# Fitting a minibinder to ribosomal RNA large subunit methyltransferase H

This site mixes hydrophobic side chains with charged groups and exposed loop backbone, so a binder has to cover greasy surface without leaving polar atoms buried and unpaired. The target is ribosomal RNA large subunit methyltransferase H from a Saprospiraceae bacterium, possibly just one domain of it.

Target sequence: MKTRLIYQGKSGKNHFDKAEDMYLSRIKKYISFDIQQLQPLKLSNALSVEEIRKKEEEYFLKKLPTDSLIILLDEKGKSYNSSSFSKFLDKMTSFQSKKIIFVIGGAFGFSNSMKQRADHIVRLSDMTMAHHLARIVFLEQLYRAFTIIKGEPYHNA

The binder has 67 residues and meets the target with two helices, their connecting loop and a C-terminal tail.

Starting sequence: SEEEDLAIFRPEARERLRRIARLAEKADSLEGEELERTLDQLFRASQAFTMHLDAYSDEHGEIPFAQ

Co-folded model of the target and the binder:
Amino acid sequence: MKTRLIYQGKSGKNHFDKAEDMYLSRIKKYISFDIQQLQPLKLSNALSVEEIRKKEEEYFLKKLPTDSLIILLDEKGKSYNSSSFSKFLDKMTSFQSKKIIFVIGGAFGFSNSMKQRADHIVRLSDMTMAHHLARIVFLEQLYRAFTIIKGEPYHNA
Amino acid sequence: SEEEDLAIFRPEARERLRRIARLAEKADSLEGEELERTLDQLFRASQAFTMHLDAYSDEHGEIPFAQ
Repeated sequence: MKTRLIYQGKSGKNHFDKAEDMYLSRIKKYISFDIQQLQPLKLSNALSVEEIRKKEEEYFLKKLPTDSLIILLDEKGKSYNSSSFSKFLDKMTSFQSKKIIFVIGGAFGFSNSMKQRADHIVRLSDMTMAHHLARIVFLEQLYRAFTIIKGEPYHNA
Repeated sequence: SEEEDLAIFRPEARERLRRIARLAEKADSLEGEELERTLDQLFRASQAFTMHLDAYSDEHGEIPFAQ
């Protein structure tokens, strides 16, 4: 099973920090998983929020594999705790063979068109902070969900 | 700013998120055994945050963070 997290980075620095690398390492014990950082779009300050969302949608869609299951991480999505998220993931990983792609949106969220194209819209926390911290928290929640699926101790490395 | 982003969270959640952020920033400048210790602390802090979120959900009988 191949899975990926896609997000748009803030700076010209292409790196996963060491916290993200630790989580990547832990998650890879359960599934094939990687993280794709996209360079920030160069957008005019004159653009409306809706124009920004549309340009970001076009950008993400160009990077998505054909025939993938798209899960948007969004504050307006269906809310999950660790137990319900583990059940959701177990279903997604057990009953279909498409690549699973998680997408973190930009500061203004997703366009309506992007939400309509997505297979699922998921809310895991009320995270509106800087993208770095939101990614760490998501990776922790993803790791915990897999430990639950496999019946393993949560603190097990 | 980070403090402005965190201000919308309950105090307990906010403090846990600050700890995660500090540990993540600290880890980026470390190597070897100091890095390993700091990442272990980060992992435990992140666990505690997720357990806090799950406990909130259990106490309120629904989805954590419904706002």

Every structure and outcome here reflects a computed view of the interface, with nothing measured in a lab. Each step is compared with the parent sequence, meaning the best design up to that point.

## The connecting loop and its flanking helices

The L30A change is predicted to hurt binding badly. Binder Leu30 hydrogen-bonds to target Lys18 through its backbone, which alanine could also do, yet the variant cannot be placed reliably. The leucine side chain may help hold the loop in shape.

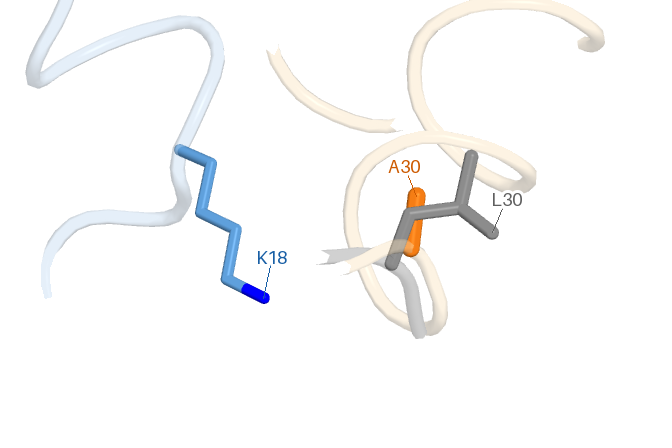
L30A, laid onto the earlier pose near target Lys18, with the old side chain gray, the new one orange and the target blue. Each close-up shows one of several predicted models, with close polar atoms joined by dashes; a bond that most other predictions lack is treated as absent in the text.

M51D makes predicted binding stronger. On the binder's second helix, Met51 only grazes target Tyr154, whereas Asp51 forms a salt bridge with target Arg144. Binder Gln47 and Thr50 also engage that arginine, though Gln47 leaves target His155. Trading a little-used hydrophobe for a complementary charge probably explains the gain, and M51D enters the parent sequence.

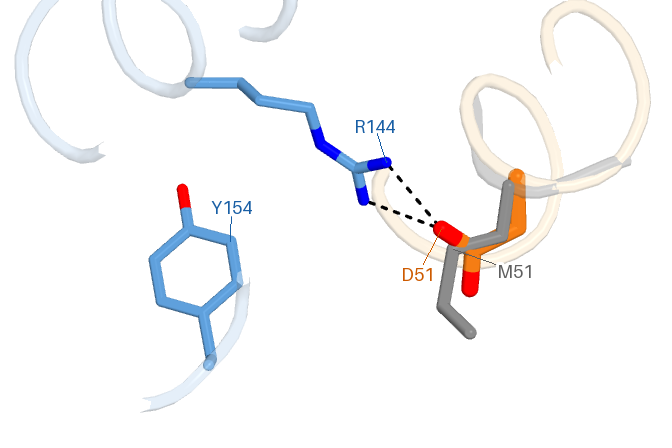
M51D with target Arg144 and Tyr154.

The binder bearing L17F+L30M+L35T is predicted to underperform the parent sequence. On the first helix, Phe17 keeps target Leu133 but exchanges Met127 for Val137, while binder Met30 and Thr35 retain the contacts with target Lys18. Binder Phe9, Ile20 and Leu39 lose hydrophobic contacts, suggesting a looser fit that cannot be assigned to one substitution.

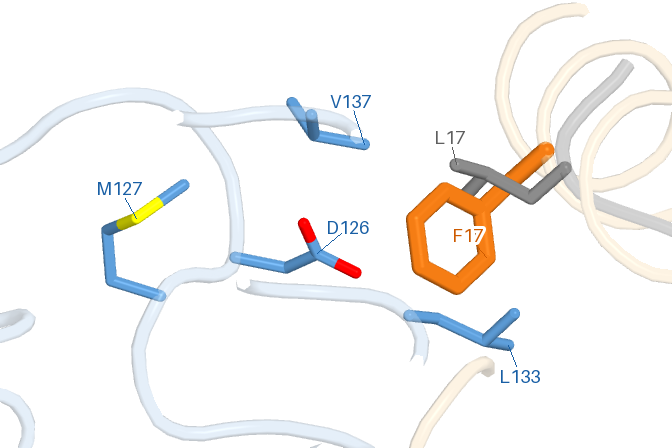
L17F with target Asp126, Met127, Leu133 and Val137.

For the L30Y+L39H+D58F variant, computed binding strength shrinks sharply, and no dependable bound arrangement emerges. Besides altering the connecting loop, this step puts a polar ring where binder Leu39 rests against target Met22 and removes the Asp58 side chain that hydrogen-bonds to target Asn81. Any of these could contribute.

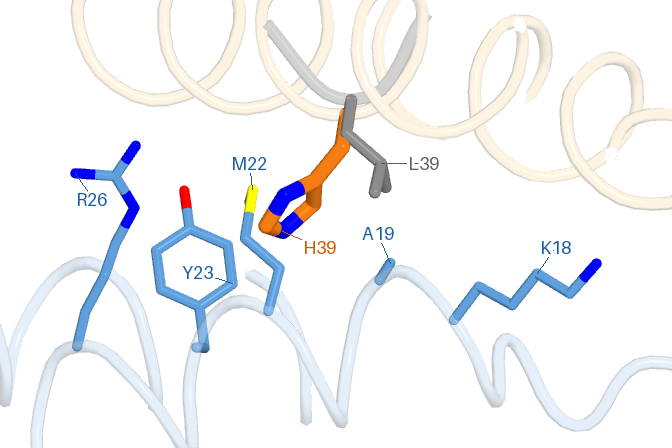
L39H, laid onto the earlier pose near target Ala19, Met22, Tyr23 and Arg26.

## The second helix and its surroundings

The model estimates that S46L+L53R boosts binding, and both substitutions are carried forward. Binder Ser46 hydrogen-bonds to target Tyr23; Leu46 gives that up to nestle among target Tyr23, Ile136, Val137 and Glu140. Binder Leu53 hardly reaches target Gln141, while Arg53 hydrogen-bonds to it, to Ser82 and to the Leu124 backbone. Each seems suited to its surroundings, one largely nonpolar and the other polar, but their contributions are not separated.

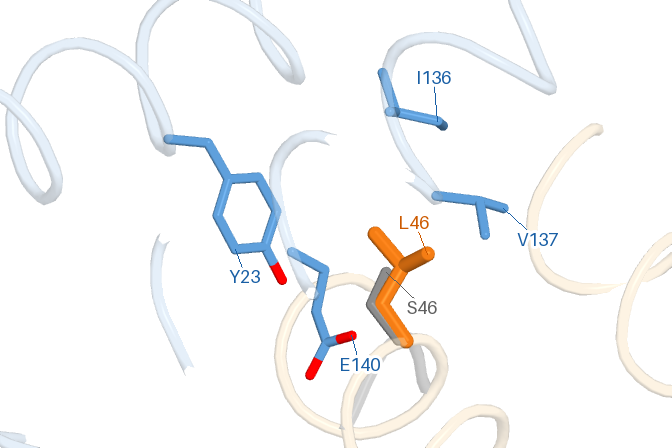
S46L with target Tyr23, Ile136, Val137 and Glu140.

The E31D change is neutral for predicted binding and is not kept. Glu31 in the binder's loop just brushes target Lys18, and the shorter Asp31 has no lasting contact, so there is apparently little to lose.

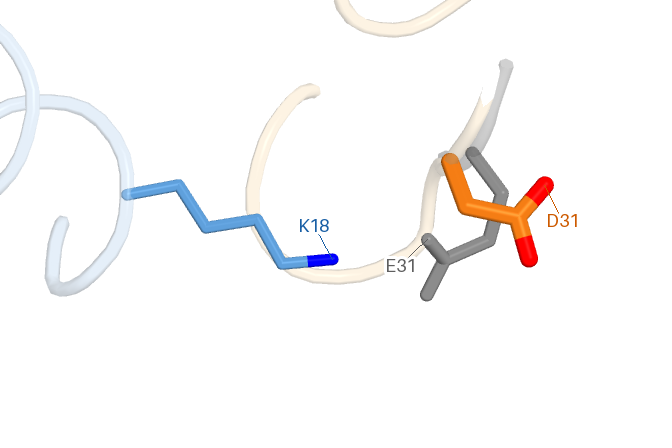
E31D with target Lys18.

D54K+E62K makes modelled binding much weaker, leaving the binder's placement uncertain. Binder Asp54 hydrogen-bonds to both the backbone and side chain of target Ser82, and lysine cannot replace a carboxylate as an acceptor. That looks costlier than changing Glu62 in the tail, which only skims target Ser79, although both charges reverse together.

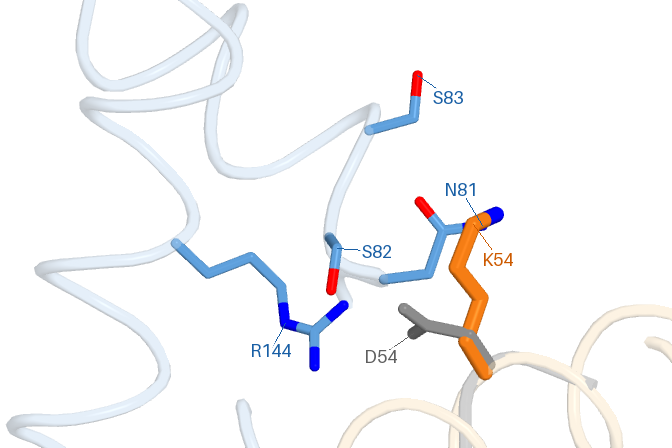
D54K, laid onto the earlier pose near target Asn81, Ser82, Ser83 and Arg144.

The binder bearing F43M+F49Y+A66E is expected to fall far short of the parent sequence. Binder Phe43 lies against target Met22, Tyr23, Arg26, Tyr143, Tyr154 and His155, of which Met43 keeps only Tyr23. Position 49 moves from target Val137 to Asp126, and Glu66 loses the tail's backbone hydrogen bond to that aspartate, perhaps through charge repulsion. With losses so scattered, no single cause is established.

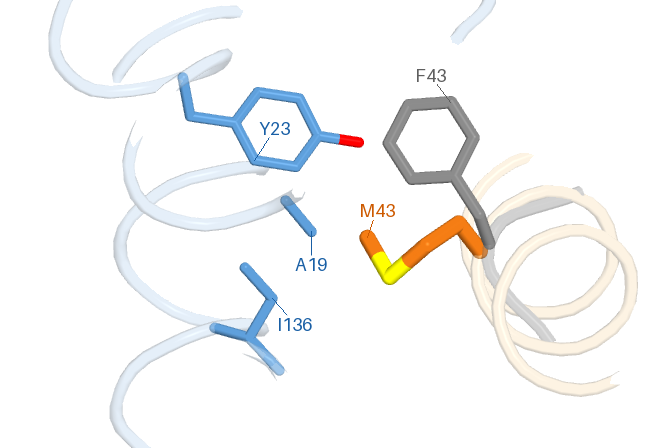
F43M near target Ala19, Tyr23 and Ile136, with the old binder laid onto the new pose.

## Across the face of both helices

For A24V+E25Q+T50E, predicted binding strength drops steeply, and the binder shifts. Its positions 24 and 25 leave target Phe16, and its Asp28 loses hydrogen bonds to the nearby target backbone. Binder Thr50 hydrogen-bonds to target Glu140 and touches Arg144, but Glu50 finds no stable partner. Placing one carboxylate beside another plausibly drives the displacement.

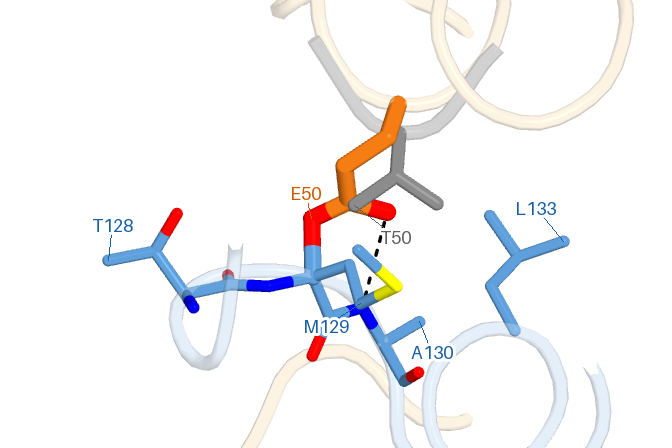
T50E with target Thr128, Met129, Ala130 and Leu133, the old binder laid onto the new pose.

The model estimates that L17W+R53M+A66H greatly diminishes binding. The binder shifts here too, with bulky Trp17 keeping target Leu133 but losing Met127. Binder Met53 cannot reproduce the arginine's hydrogen bonds, and His66 lacks the backbone bond to target Asp126. Crowding and lost polar contacts may both matter.

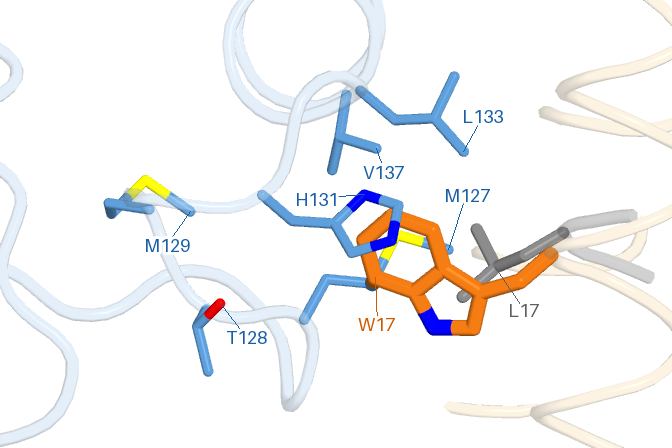
L17W with target Met127, Met129, Leu133 and Val137.

The A24F+F49V+T50Y change is predicted to hurt binding severely, with no trustworthy complex to inspect. In the parent sequence, Ala24 sits against target Phe16, Phe49 covers target Val137, and Thr50 bonds to target Glu140. Adding rings at the small positions while shrinking the large one probably spoils the shape match.

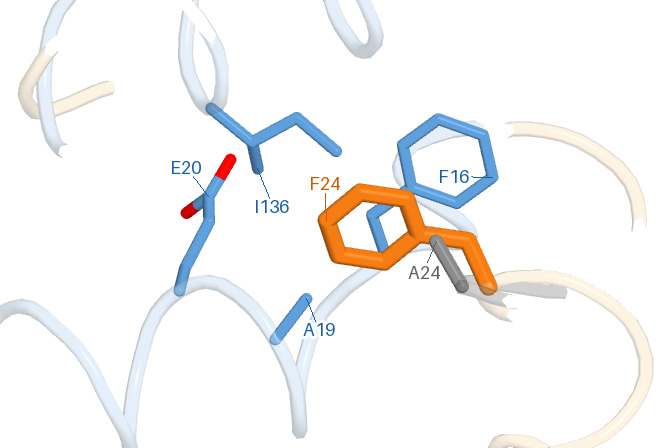
A24F, laid onto the earlier pose near target Phe16, Ala19, Glu20 and Ile136.

R10Y+A21E+F43M makes computed binding stronger, and this variant becomes the parent sequence. Binder Tyr10 lightly touches target Asp126 and Met127, where Arg10 has no steady contact, and position 21 moves from target Leu133 to Phe16. Binder Met43 covers less than phenylalanine, keeping target Met22 and Tyr154. Binder Ala13 and Arg14 now meet target Met127, and Arg14 bonds to the target's Thr128 backbone, although binder Arg53 loses its bonds to target Leu124 and Gln141.

Better seating of the first helix may outweigh those losses. F43M has now appeared in both a favored and a disfavored combination, so its own effect remains unknown.

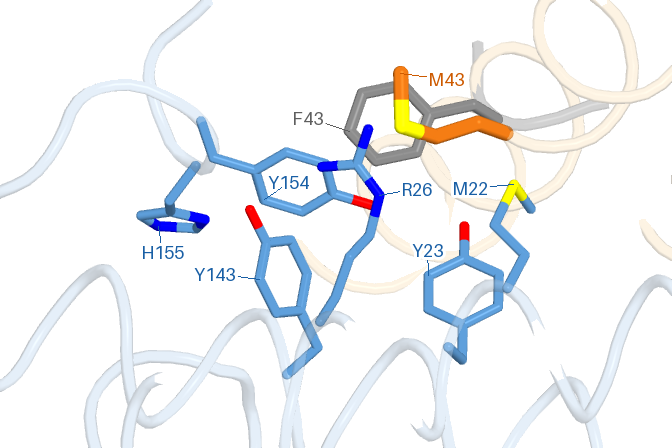
F43M with target Met22, Tyr23, Arg26, Tyr143, Tyr154 and His155.

The binder bearing Q47R is predicted to perform like the parent sequence, which stays unchanged. Arg47 preserves the glutamine's contacts with target Arg144 and Tyr154 and adds a hydrogen bond to target Asn156. It also brings positive charge close to Arg144, which may cancel the benefit.

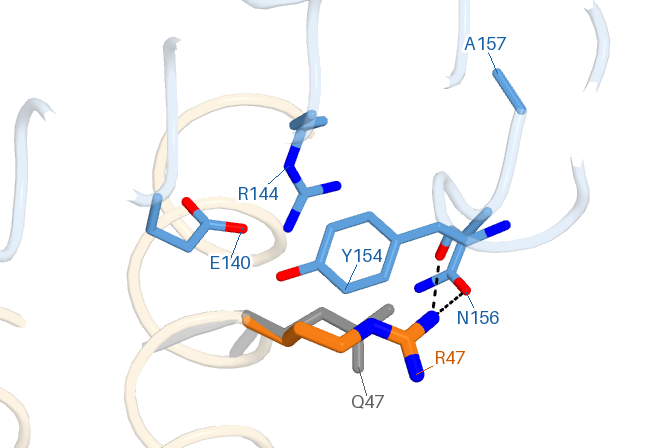
Q47R with target Arg144, Tyr154 and Asn156.

For the L42I+L46Q variant, expected binding strength falls a long way, and the binder finds no convincing position. Glutamine puts an amide where binder Leu46 meets target Tyr23, Ile136 and Val137, a likely desolvation cost. The beta-branched Ile42 may also fit its helix, or target Ala19, less well than leucine.

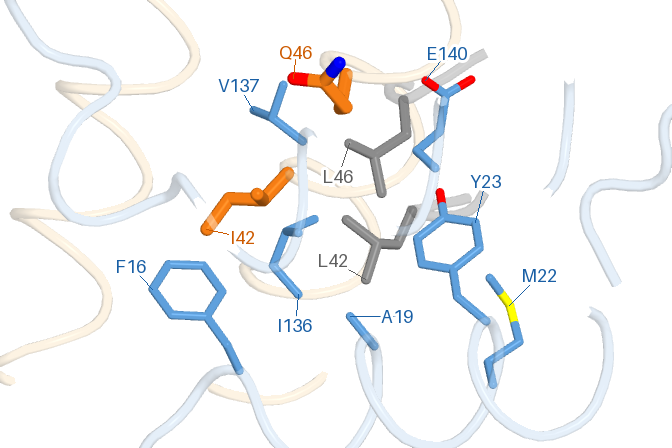
L46Q and L42I with target Ala19, Tyr23, Ile136, Val137 and Glu140.

## The first helix, the center and the tail

The model estimates that R14H+D28E+D54W strongly diminishes binding. Binder Glu28 still bonds to the backbone of target Asp17 and Lys18, but His14 loses the arginine's hold on target Met127 and Thr128. Binder Trp54 touches target Met127 instead of bonding to Ser82, and binder Leu17 and Ile20 come away from target Leu133. As with D54K, losing the Ser82 bonds is a reasonable suspect.

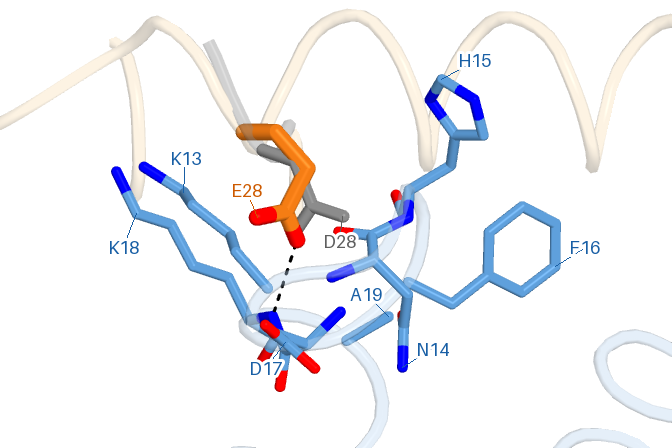
D28E with target His15, Phe16, Asp17 and Lys18.

The A24I+E31Q+T50S change is neutral for modelled binding and is not adopted. Binder Ile24 stays against target Phe16, and Gln31 gives up only a marginal contact with target Lys18. Binder Ser50 no longer leans on target Arg144, but keeps the hydrogen bond to Glu140 and adds one to Gln141. This suggests that position 24 tolerates some bulk and that a small hydroxyl side chain suits position 50.

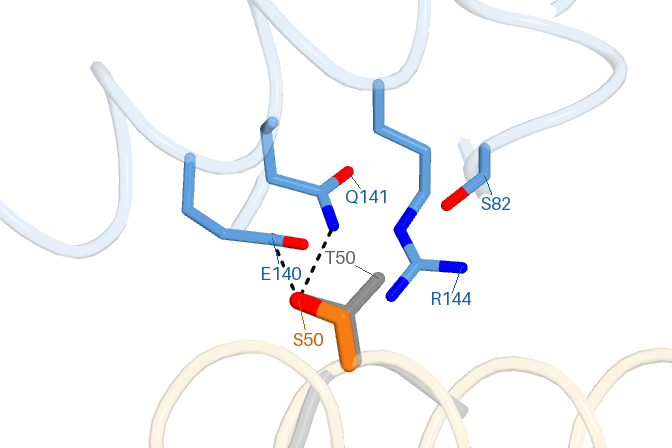
T50S with target Ser82, Glu140, Gln141 and Arg144.

A27Y makes predicted binding weaker. Binder Ala27 scarcely reaches target Lys18, whereas Tyr27 hydrogen-bonds to the target backbone from His15 through Lys18. Farther along the helix, however, binder Leu17 and Ile20 lose target Leu133, and Arg14 loses its bond to target Thr128. The new local contacts seem to come at the expense of the helix's overall fit.

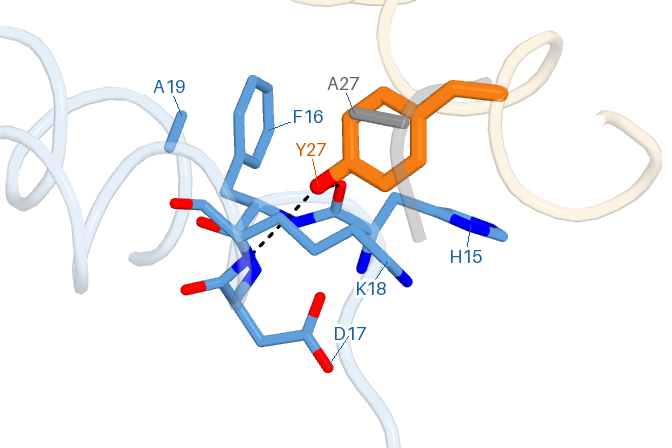
A27Y with target His15, Phe16, Asp17 and Lys18.

The binder bearing L46Y+I63K+A66F is predicted to underperform the parent sequence by a wide margin. In a shifted complex, Tyr46 keeps target Val137 but trades the leucine's other partners for Met127, perhaps because the ring is too large. In the tail, Lys63 and Phe66 lose the backbone hydrogen bonds to target Arg123 and Asp126, respectively.

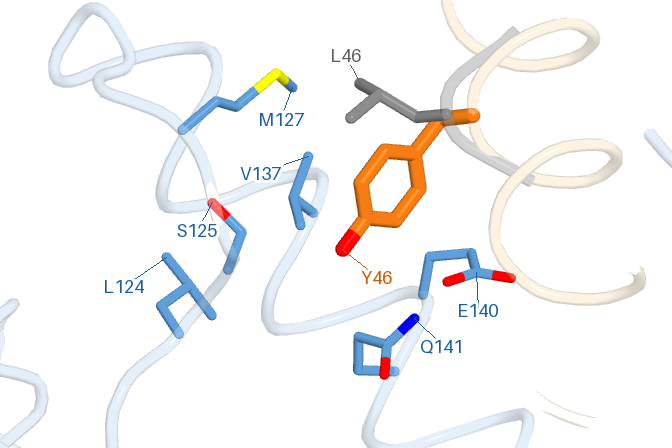
L46Y near target Met127, Val137 and Glu140, with the old binder laid onto the new pose.

For I20L+L30W+R53T, computed binding strength shrinks greatly. Binder Leu20 still meets target Leu133, but Trp30 loses the backbone bond to target Lys18. Binder Arg53 reaches the backbone of target Tyr80 in the parent sequence, while the shorter Thr53 merely grazes target Asp126. Loosening the loop and the second helix together could explain the drop.

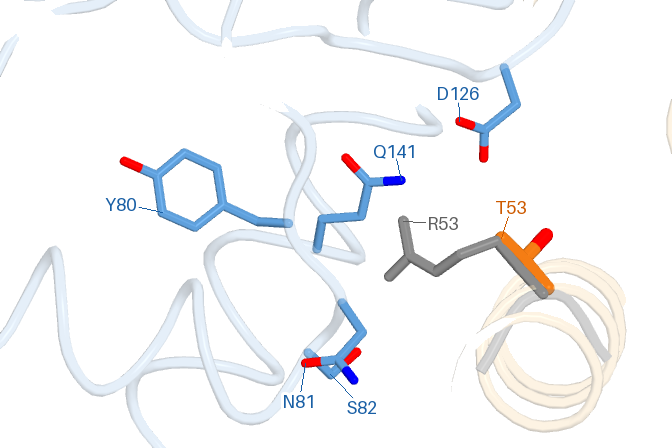
R53T with target Tyr80, Ser82, Asp126 and Gln141.

## What the site asks of a binder

The best design carries R10Y+A21E+F43M+S46L+M51D+L53R. It is predicted to bind far better than the starting sequence, with a confidently modelled interface.

Final sequence: SEEEDLAIFYPEARERLRRIERLAEKADSLEGEELERTLDQLMRALQAFTDHRDAYSDEHGEIPFAQ

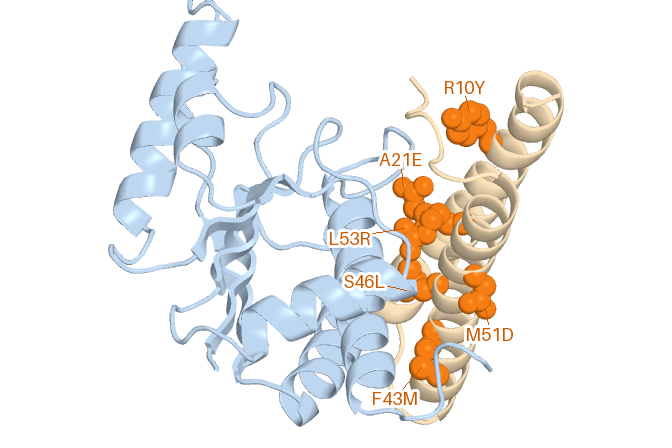
The final complex, with the target pale blue, the binder pale orange and side chains that differ from the start as orange spheres.

The predictions favor a hydrophobic center built largely from medium-sized side chains. Binder Leu46 sits among target Tyr23, Ile136 and Val137, with binder Phe49 alongside. Binder Leu17 and Ile20 cover target Leu133, while binder Leu39, Leu42 and Met43 line the target helix at Ala19 and Met22.

Around that center, they favor matched polar groups. The clearest case, because it is tested alone, is binder Asp51 opposite target Arg144. Combined substitutions also point to a small hydroxyl at binder position 50 for target Glu140, a long hydrogen-bond donor at 53, and aspartate at 54 for target Ser82. Binder Leu30, Ile63 and Ala66 appear worth keeping to preserve their backbone hydrogen bonds, whereas positions 31 and 47 tolerate the substitutions tried.

The predictions disfavor trimming binder Leu30 to alanine and placing tyrosine at 27. With less certainty about individual causes, they also disfavor large rings at 17 or 50, glutamine or tyrosine at 46, an acid facing target Glu140, and replacement of binder Asp54. An added contact is worth judging by what it displaces elsewhere in the interface.